# Fitting a nanobody to an ArsR-type domain

The target is an HTH ArsR-type domain-containing protein from Thermotogota, and the sequence shown may be one domain of it. At the binding site, nonpolar helical patches lie among lysines, glutamates and exposed backbone. A binder must cover the patches while leaving the polar groups with water or a suitable partner.

Target sequence: MNNWLVDIFKALGCEWRIEILKTIAAGKANCLCQLEPLFPLDKTTLSRHIKALVRAGLLLQRKKGVLVELEISSPEVLELISLATKIAKKQKGL

Starting nanobody: QVQLAESGGGLVQAGGSLRLSCAASGRTTGFYISGWFRQAPGKERDFVAGIASGLDTTYYADSVKGRFTITRDNYKNTLYLQMDSLKPEDTAVYYCKGNQFYSGSPGTASVWGQGTLVTVSS

Here is the predicted structure of the unmutated complex.
Amino acid sequence: MNNWLVDIFKALGCEWRIEILKTIAAGKANCLCQLEPLFPLDKTTLSRHIKALVRAGLLLQRKKGVLVELEISSPEVLELISLATKIAKKQKGL
Amino acid sequence: QVQLAESGGGLVQAGGSLRLSCAASGRTTGFYISGWFRQAPGKERDFVAGIASGLDTTYYADSVKGRFTITRDNYKNTLYLQMDSLKPEDTAVYYCKGNQFYSGSPGTASVWGQGTLVTVSS
Repeated sequence: MNNWLVDIFKALGCEWRIEILKTIAAGKANCLCQLEPLFPLDKTTLSRHIKALVRAGLLLQRKKGVLVELEISSPEVLELISLATKIAKKQKGL
Repeated sequence: QVQLAESGGGLVQAGGSLRLSCAASGRTTGFYISGWFRQAPGKERDFVAGIASGLDTTYYADSVKGRFTITRDNYKNTLYLQMDSLKPEDTAVYYCKGNQFYSGSPGTASVWGQGTLVTVSS
């Protein structure tokens, strides 16, 4: 059984992970240190969410000197979230 | 190649308003404009406001919440920053930022505009 598609949706099935992606895509944060003050999560929990997003191929890590920068892996990630949002809005009458 | 052009800066009295525009031109496939940053003399470039392409969620620096409003016109490929209740502390060069995805390379490259100067006098 091929689980790669399920892994993508499992990674997106968390409000915190969706907010992490949106925050990075908007330019407000690009590393763990900048994300920490934005979320009511301890560093270990936040790091676990980031690793889940990287493992699912939704987020990339790049070393820039001593810092590990985070970026959206592809434009389809944002398109997927946008389309899911449209579906949800239709169901809620929004 | 995408280019970003800011406009709408100028001199304004404290308490006044300005509206900045950032237009994207060129081949925009795989590109999105993410937000506004500003750099005061002798300071680092700081985040002001952001929005992800195709998403409705907006983000603001604490110092501008309630005073600045970011919006996007996807048909014009333009990002706006409405700045109200301006303070002398808002004086800076304002830059818009976008991200370009490239085929065959992971990740993005940052694209910055040339900047537009906003001066708020007391």

Numbering runs sequentially along each chain, without an antibody scheme. All structures and binding effects here are computed, and none has been measured. Each step modifies the baseline, the best design so far.

The nanobody begins with its CDR2 loop against the target's helices around K22 and S82, its framework F47 beside target G27 and K28, and its CDR3 loop along target E71 to P75.

## 1. I33→N

Binder I33, in CDR1, has no steady contact with the target. In simulations of the complex, the I33→N variant is predicted to bind less favorably than the baseline and is discarded.

It has no reliable pose, so contacts cannot explain the loss. Isoleucine may support the nanobody's own structure in a way polar asparagine cannot.

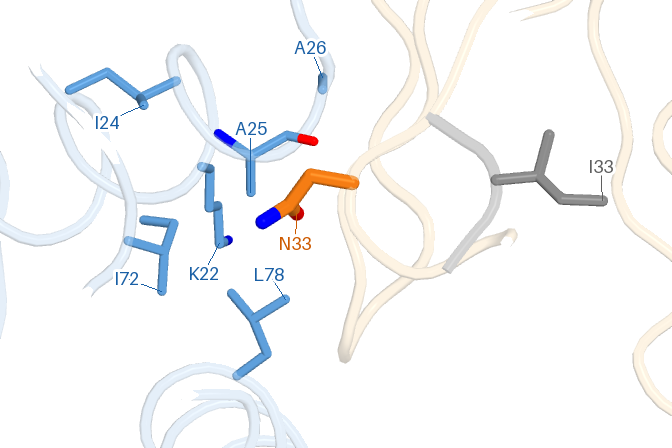
I33→N is laid onto the earlier pose near target A25, A26 and L78, with the old side chain gray, the new one orange and target residues blue. The close-ups each come from a single predicted structure, whose polar contacts are dashed; only those that persist from model to model count as bonds in the text.

## 2. Y59→L

Binder Y59, in CDR2, hydrogen-bonds to target E19 and rests against K22, T23, A26 and K28. Against the baseline, Y59→L wins on predicted affinity and becomes the new baseline.

Leucine keeps T23, A26 and K28 but gives up E19 and K22. Binder T57 also loses its hydrogen bond to K22, while binder A52 gains target A26 and binder L55 gains target L78. The smaller side chain probably lets CDR2 settle closer, with nonpolar packing repaying the lost hydrogen bonds.

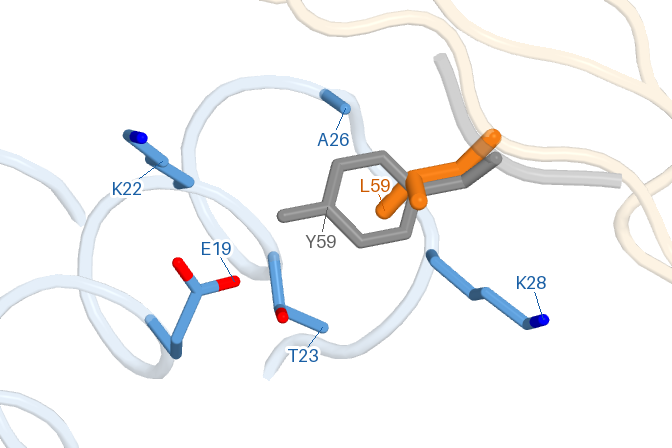
Y59→L is shown with target E19, K22, T23, A26 and K28.

## 3. I33→N

The same CDR1 substitution is made on the L59 background, where binder I33 still has no lasting target contact. According to the prediction, I33→N makes the binder much worse at holding the target, and I33 stays.

Again the pose is uncertain. A loss on both backgrounds suggests an indirect structural role for isoleucine.

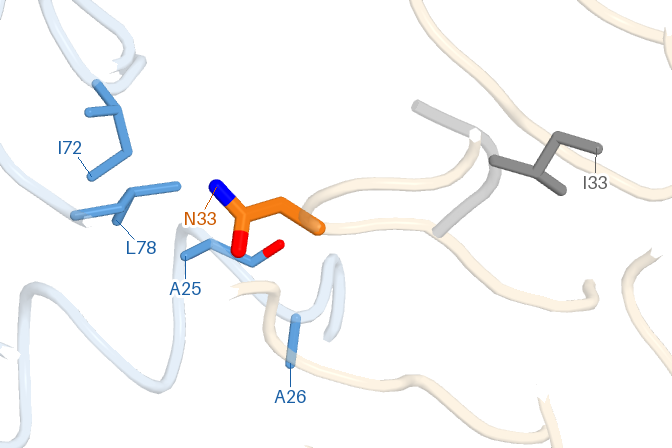
I33→N is overlaid on the earlier pose near target A25, A26, I72 and L78.

## 4. F101→L + G107→S

In CDR3, binder F101 lies against target S74 and P75, and G107 forms a backbone-to-backbone hydrogen bond with target S73. In simulations, the variant is predicted to bind far less favorably than the baseline and is dropped.

No dependable pose emerges. Leucine removes a flat ring that suits proline, and serine adds bulk where the backbones meet. Either could be responsible.

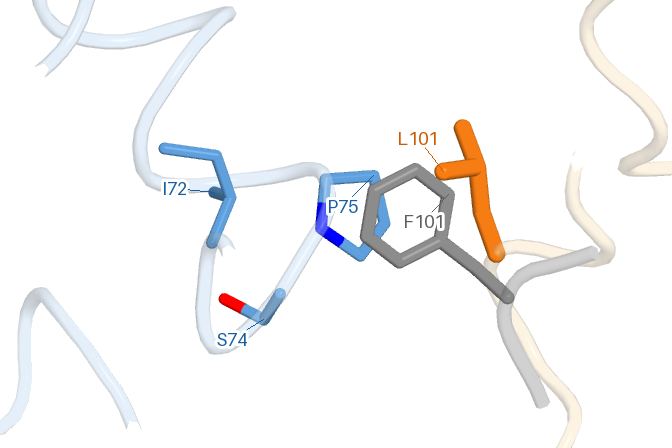
F101→L is overlaid on the earlier pose beside target I72, S74 and P75.

## 5. S53→P + G54→N

In CDR2, binder S53 grazes target L78, and the G54 backbone hydrogen-bonds to target S82. Against the baseline, this pair loses heavily on predicted affinity and is set aside.

The model cannot place the variant with confidence. Proline restricts the backbone and may distort the loop, but its effect cannot be separated from that of asparagine.

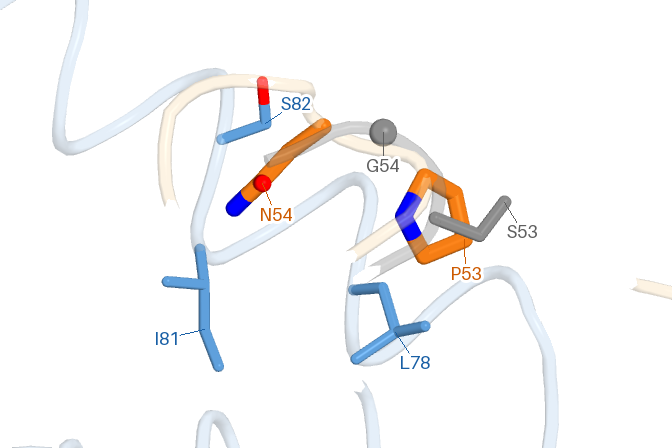
S53→P + G54→N is shown with target L78, I81 and S82.

## 6. G54→I

Binder G54, whose backbone bonds to target S82, now changes alone. The prediction makes the G54→I variant much worse at holding the target, so the baseline stands.

Its binding geometry is unresolved. Isoleucine branches immediately beside the backbone, which may disfavor the loop shape that reaches S82.

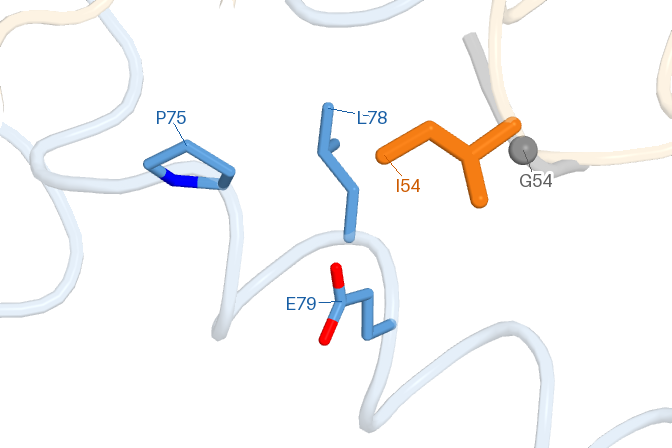
G54→I is shown with target P75, L78 and E79.

## 7. G50→A + L55→V

In CDR2, binder G50 only brushes target A26, whereas L55 sits against L78, I81 and S82. The modelled variant is expected to bind far less favorably than the baseline, and neither substitution is kept.

No trustworthy pose results. Alanine might crowd A26, or valine might fall short of the helix, and this pair cannot distinguish the two.

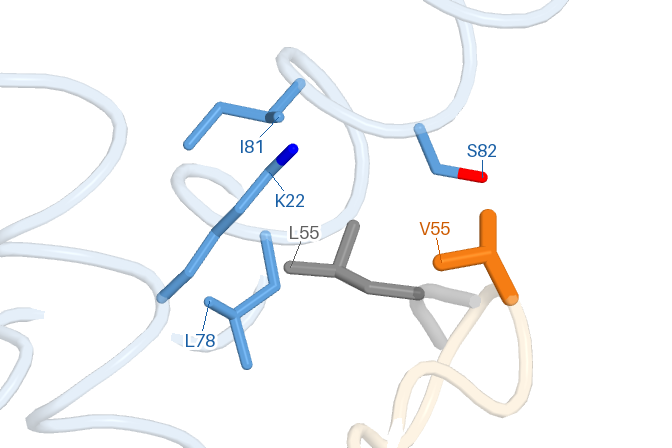
L55→V is overlaid on the earlier pose near target K22, L78, I81 and S82.

## 8. D56→T + L59→I

In CDR2, binder D56 forms a salt bridge with target K89, and L59 covers T23, A26 and K28. Against the baseline, the variant loses by a wide margin on predicted affinity and is discarded.

The complex is not confidently modelled. Threonine removes the charge that complements K89, while isoleucine moves a branch toward the backbone. The loss could come from either or both.

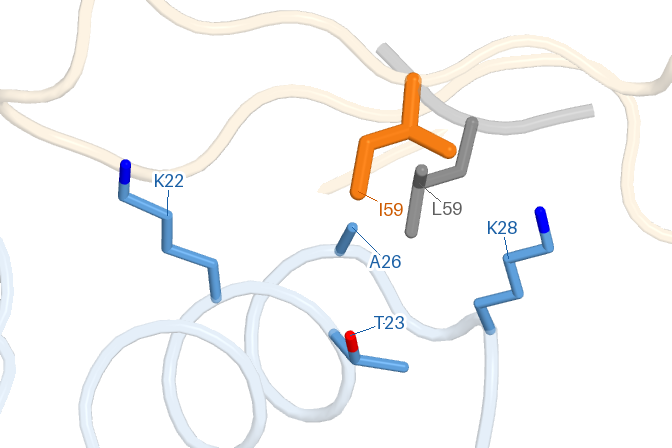
L59→I is shown with target K22, T23, A26 and K28.

## 9. G107→R

Binder G107 pairs its backbone with that of target S73. According to the prediction, G107→R makes the binder much worse at holding the target, and glycine is retained.

Although target E71 offers an opposite charge nearby, no reliable pose appears. Together with step 4, this suggests that the close backbone approach needs glycine's small size or flexibility.

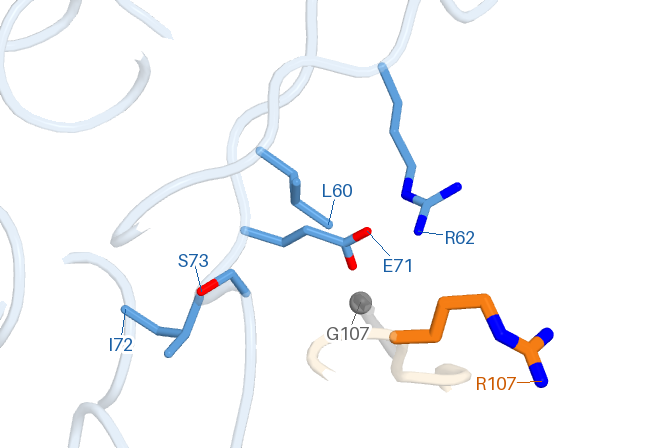
G107→R is overlaid on the earlier pose near target L60, R62, E71 and S73.

## 10. L55→V

Binder L55, in contact with target L78, I81 and S82, now changes by itself. In simulations, the L55→V variant is predicted to bind far less favorably than the baseline and is dropped.

The pose is again uncertain. Valine is nonpolar but shorter, so reach and shape probably matter here. This substitution could account for step 7, leaving the effect of G50→A unknown.

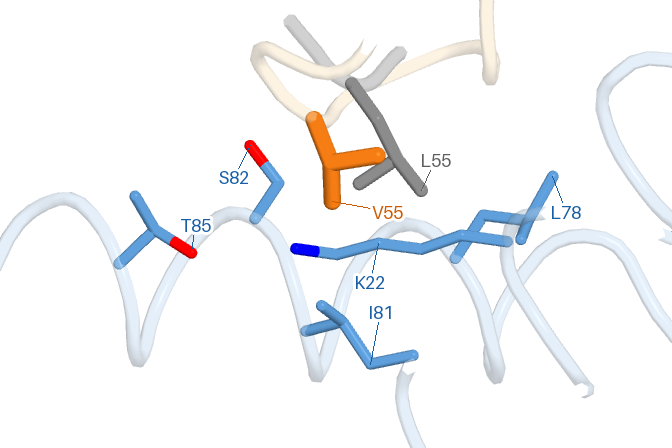
L55→V is shown with target K22, L78, I81, S82 and T85.

## 11. S34→R + L59→F + T108→V

Binder S34, in CDR1, skims target A25 and A26, and L59 rests on T23, A26 and K28. In CDR3, T108 hydrogen-bonds to target E71 through both backbone and side chain. Against the baseline, the combination loses heavily on predicted affinity and is set aside.

Without a dependable pose, several explanations remain. Arginine brings charge toward a nonpolar patch, phenylalanine restores bulk at position 59, and valine removes the hydroxyl that serves E71.

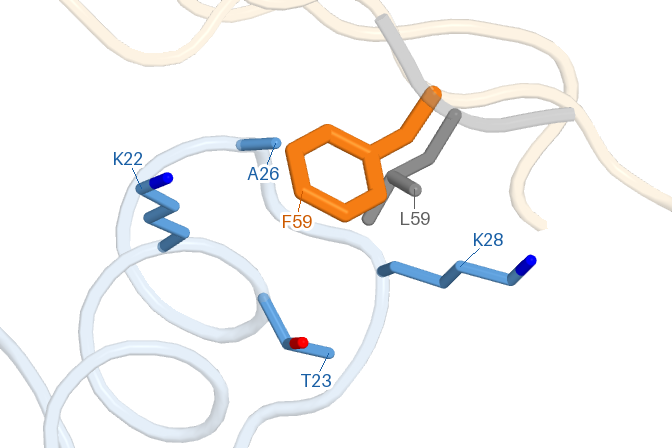
L59→F is shown with target K22, T23, A26 and K28.

## 12. A52→T + D56→Y

In CDR2, binder A52 nestles against target A25 and A26, and D56 pairs with K89. The prediction makes this variant much worse at holding the target, so the baseline is unchanged.

The model finds no convincing placement. Threonine may crowd the alanines, and tyrosine cannot form the salt bridge. As in step 8, a second substitution obscures the cost of losing D56.

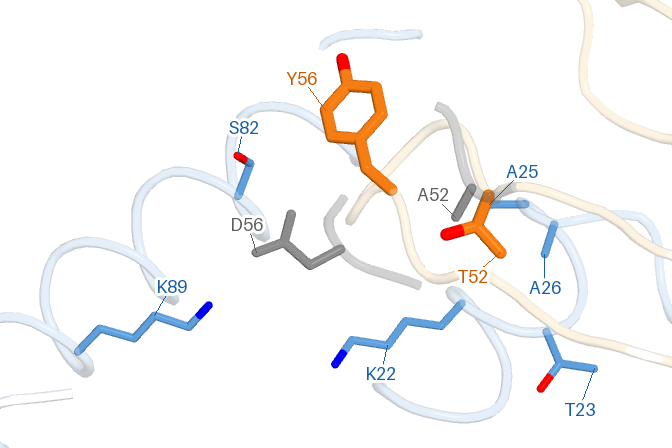
A52→T + D56→Y is overlaid on the earlier pose near target A25, A26, S82 and K89.

## 13. L55→P

Binder L55 lies along target L78, I81 and S82. The modelled L55→P variant is expected to bind far less favorably than the baseline and is discarded.

Its pose is unresolved. Like valine, proline lacks leucine's reach, and it may also bend the backbone beside the hydrogen bond from position 54 to target S82.

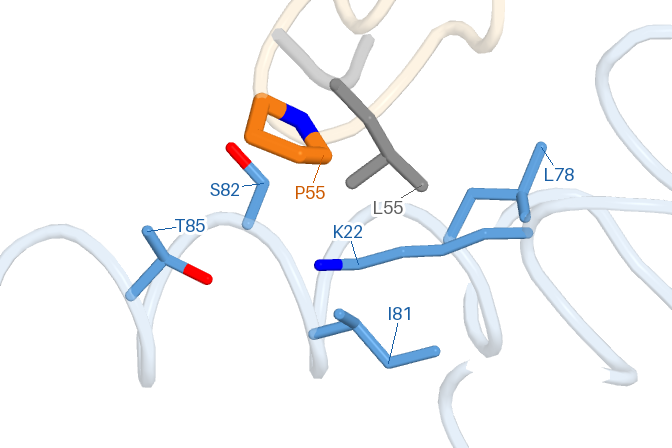
L55→P is overlaid on the earlier pose near target K22, L78, I81 and S82.

## 14. A52→F

The methyl group of binder A52 meets target A25 and A26. Against the baseline, A52→F loses by a wide margin on predicted affinity, and alanine stays.

No confident geometry is available. The likely problem is space, since a ring is hard to fit where a methyl already touches the helix. Step 12 is consistent with this.

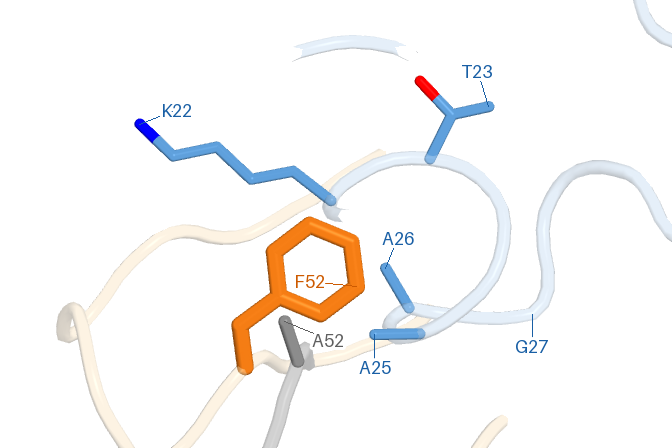
A52→F is overlaid on the earlier pose near target K22, A25, A26 and G27.

## 15. T108→S

Binder T108 engages target E71 with backbone and side-chain hydrogen bonds. According to the prediction, T108→S makes the binder better at holding the target, and it joins the baseline.

Serine preserves both kinds of bond, while binder A52 loses its packing against target A26. These contacts do not explain the gain. Shedding a methyl while keeping the hydroxyl may ease the fit of CDR3.

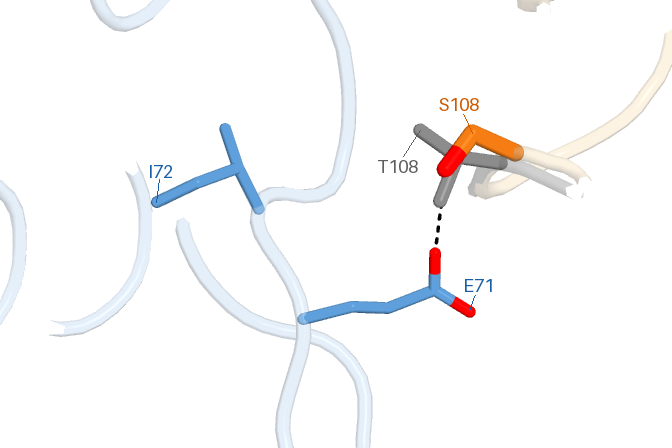
T108→S is shown with target E71 and I72.

## 16. S34→M + T58→I + N99→R

Binder S34 makes only glancing contact with target A25 and A26. Neither T58 in CDR2 nor N99 in CDR3 touches the target steadily. In simulations, the variant is predicted to bind more favorably than the baseline, and all three substitutions are carried forward.

M34 now lies against target A26 and G27, R99 forms a salt bridge with E71, and I58 still has no steady contact. Flexible, nonpolar methionine plausibly fills a gap while arginine supplies a complementary charge, but their contributions are not isolated.

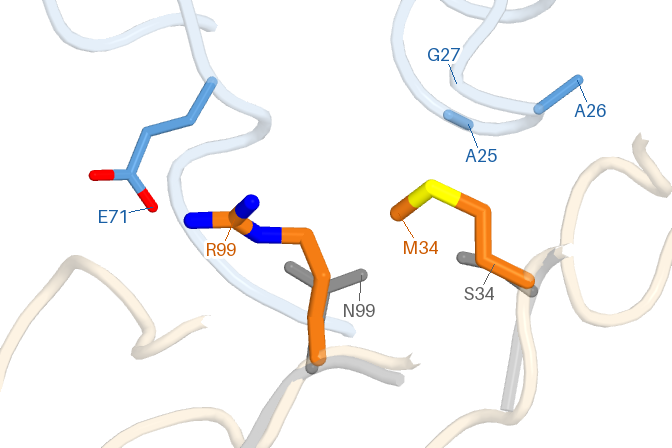
S34→M and N99→R are shown with target A25, A26, G27 and E71.

## 17. T57→L

Binder T57, in CDR2, leans on target K22. Against the baseline, T57→L loses on predicted affinity and is not kept.

Leucine still touches K22, and binder S108 gains a backbone hydrogen bond to target R62. However, the salt bridge from binder D56 to K89 disappears, as does the contact of binder L59 with T23. The larger side chain appears to unsettle its CDR2 neighbors.

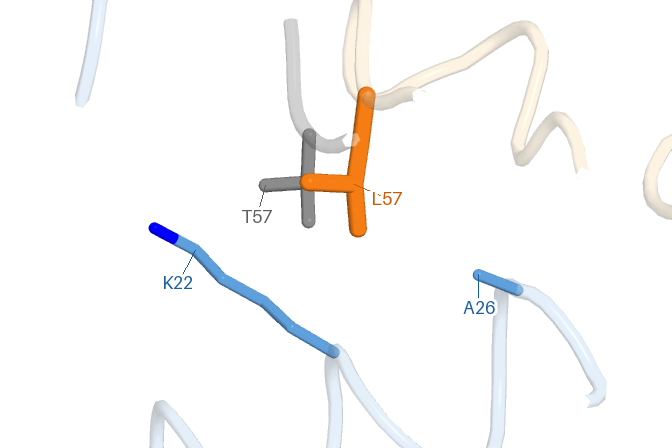
T57→L is shown with target K22 and A26.

## 18. I51→K + G54→Y

In CDR2, binder I51 grazes target A25 and A26, and G54 bonds to S82 through its backbone. According to the prediction, this pair makes the binder better at holding the target, and it becomes the baseline.

Y54 keeps the S82 bond and spreads across target P75, L78 and E79, while K51 remains marginal to the interface. Binder S108 gains a backbone hydrogen bond to target R62, and binder L55 loses a contact with K22.

The ring is the likelier source of the gain, although it is not tested alone. Position 54 can evidently accept a side chain, and tyrosine, unlike isoleucine, carries its bulk away from the backbone.

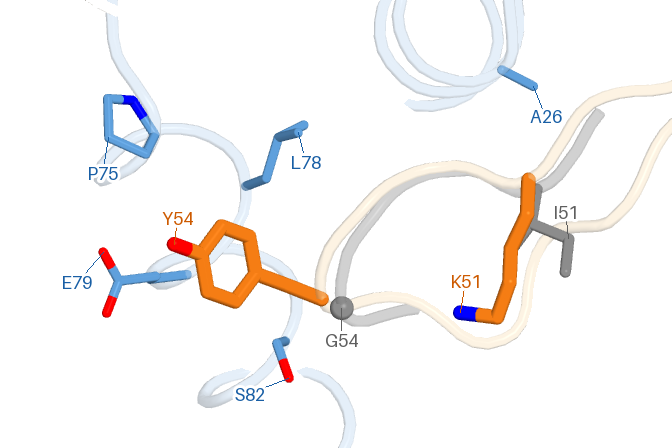
I51→K + G54→Y is shown with target A26, P75, L78, E79 and S82.

## The resulting design

The best design overall is that of step 18, carrying S34→M + I51→K + G54→Y + T58→I + Y59→L + N99→R + T108→S. It is predicted to bind far better than the starting nanobody, with a confidently modelled interface.

Final nanobody: QVQLAESGGGLVQAGGSLRLSCAASGRTTGFYIMGWFRQAPGKERDFVAGKASYLDTILYADSVKGRFTITRDNYKNTLYLQMDSLKPEDTAVYYCKGRQFYSGSPGSASVWGQGTLVTVSS

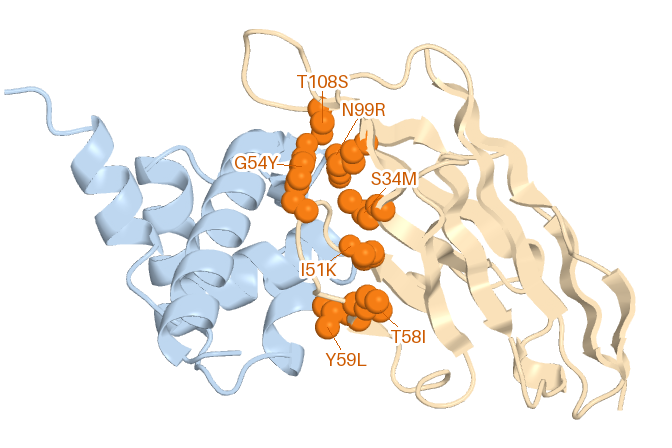
The whole final complex has the target in pale blue and the binder in pale orange, with side chains that differ from the start as orange spheres.

## What this target wants

On the helices, the predictions favor nonpolar side chains of closely matched size. Around target T23 to K28, these are the binder's small A52, L59 in place of tyrosine, and framework F47. Binder L55 suits target I81 and S82, and F101 covers S74 and P75. M34 against target A26 and G27, and Y54 across P75, L78 and E79, extend this surface, though each is supported only in combination.

The favored polar contacts are binder D56 with target K89, and R99 and the small hydroxyl of S108 with E71, although R99 also lies near the like charge of target R62. Backbone hydrogen bonds join binder Y54, Y60, G107 and S108 to target S82, K28, S73 and R62/E71, respectively.

The predictions disfavor a bulky ring at binder position 52, isoleucine at 54, shorter residues at 55, leucine at 57 and arginine in place of G107. They also favor keeping I33 over polar asparagine, even though it makes no steady contact with the target.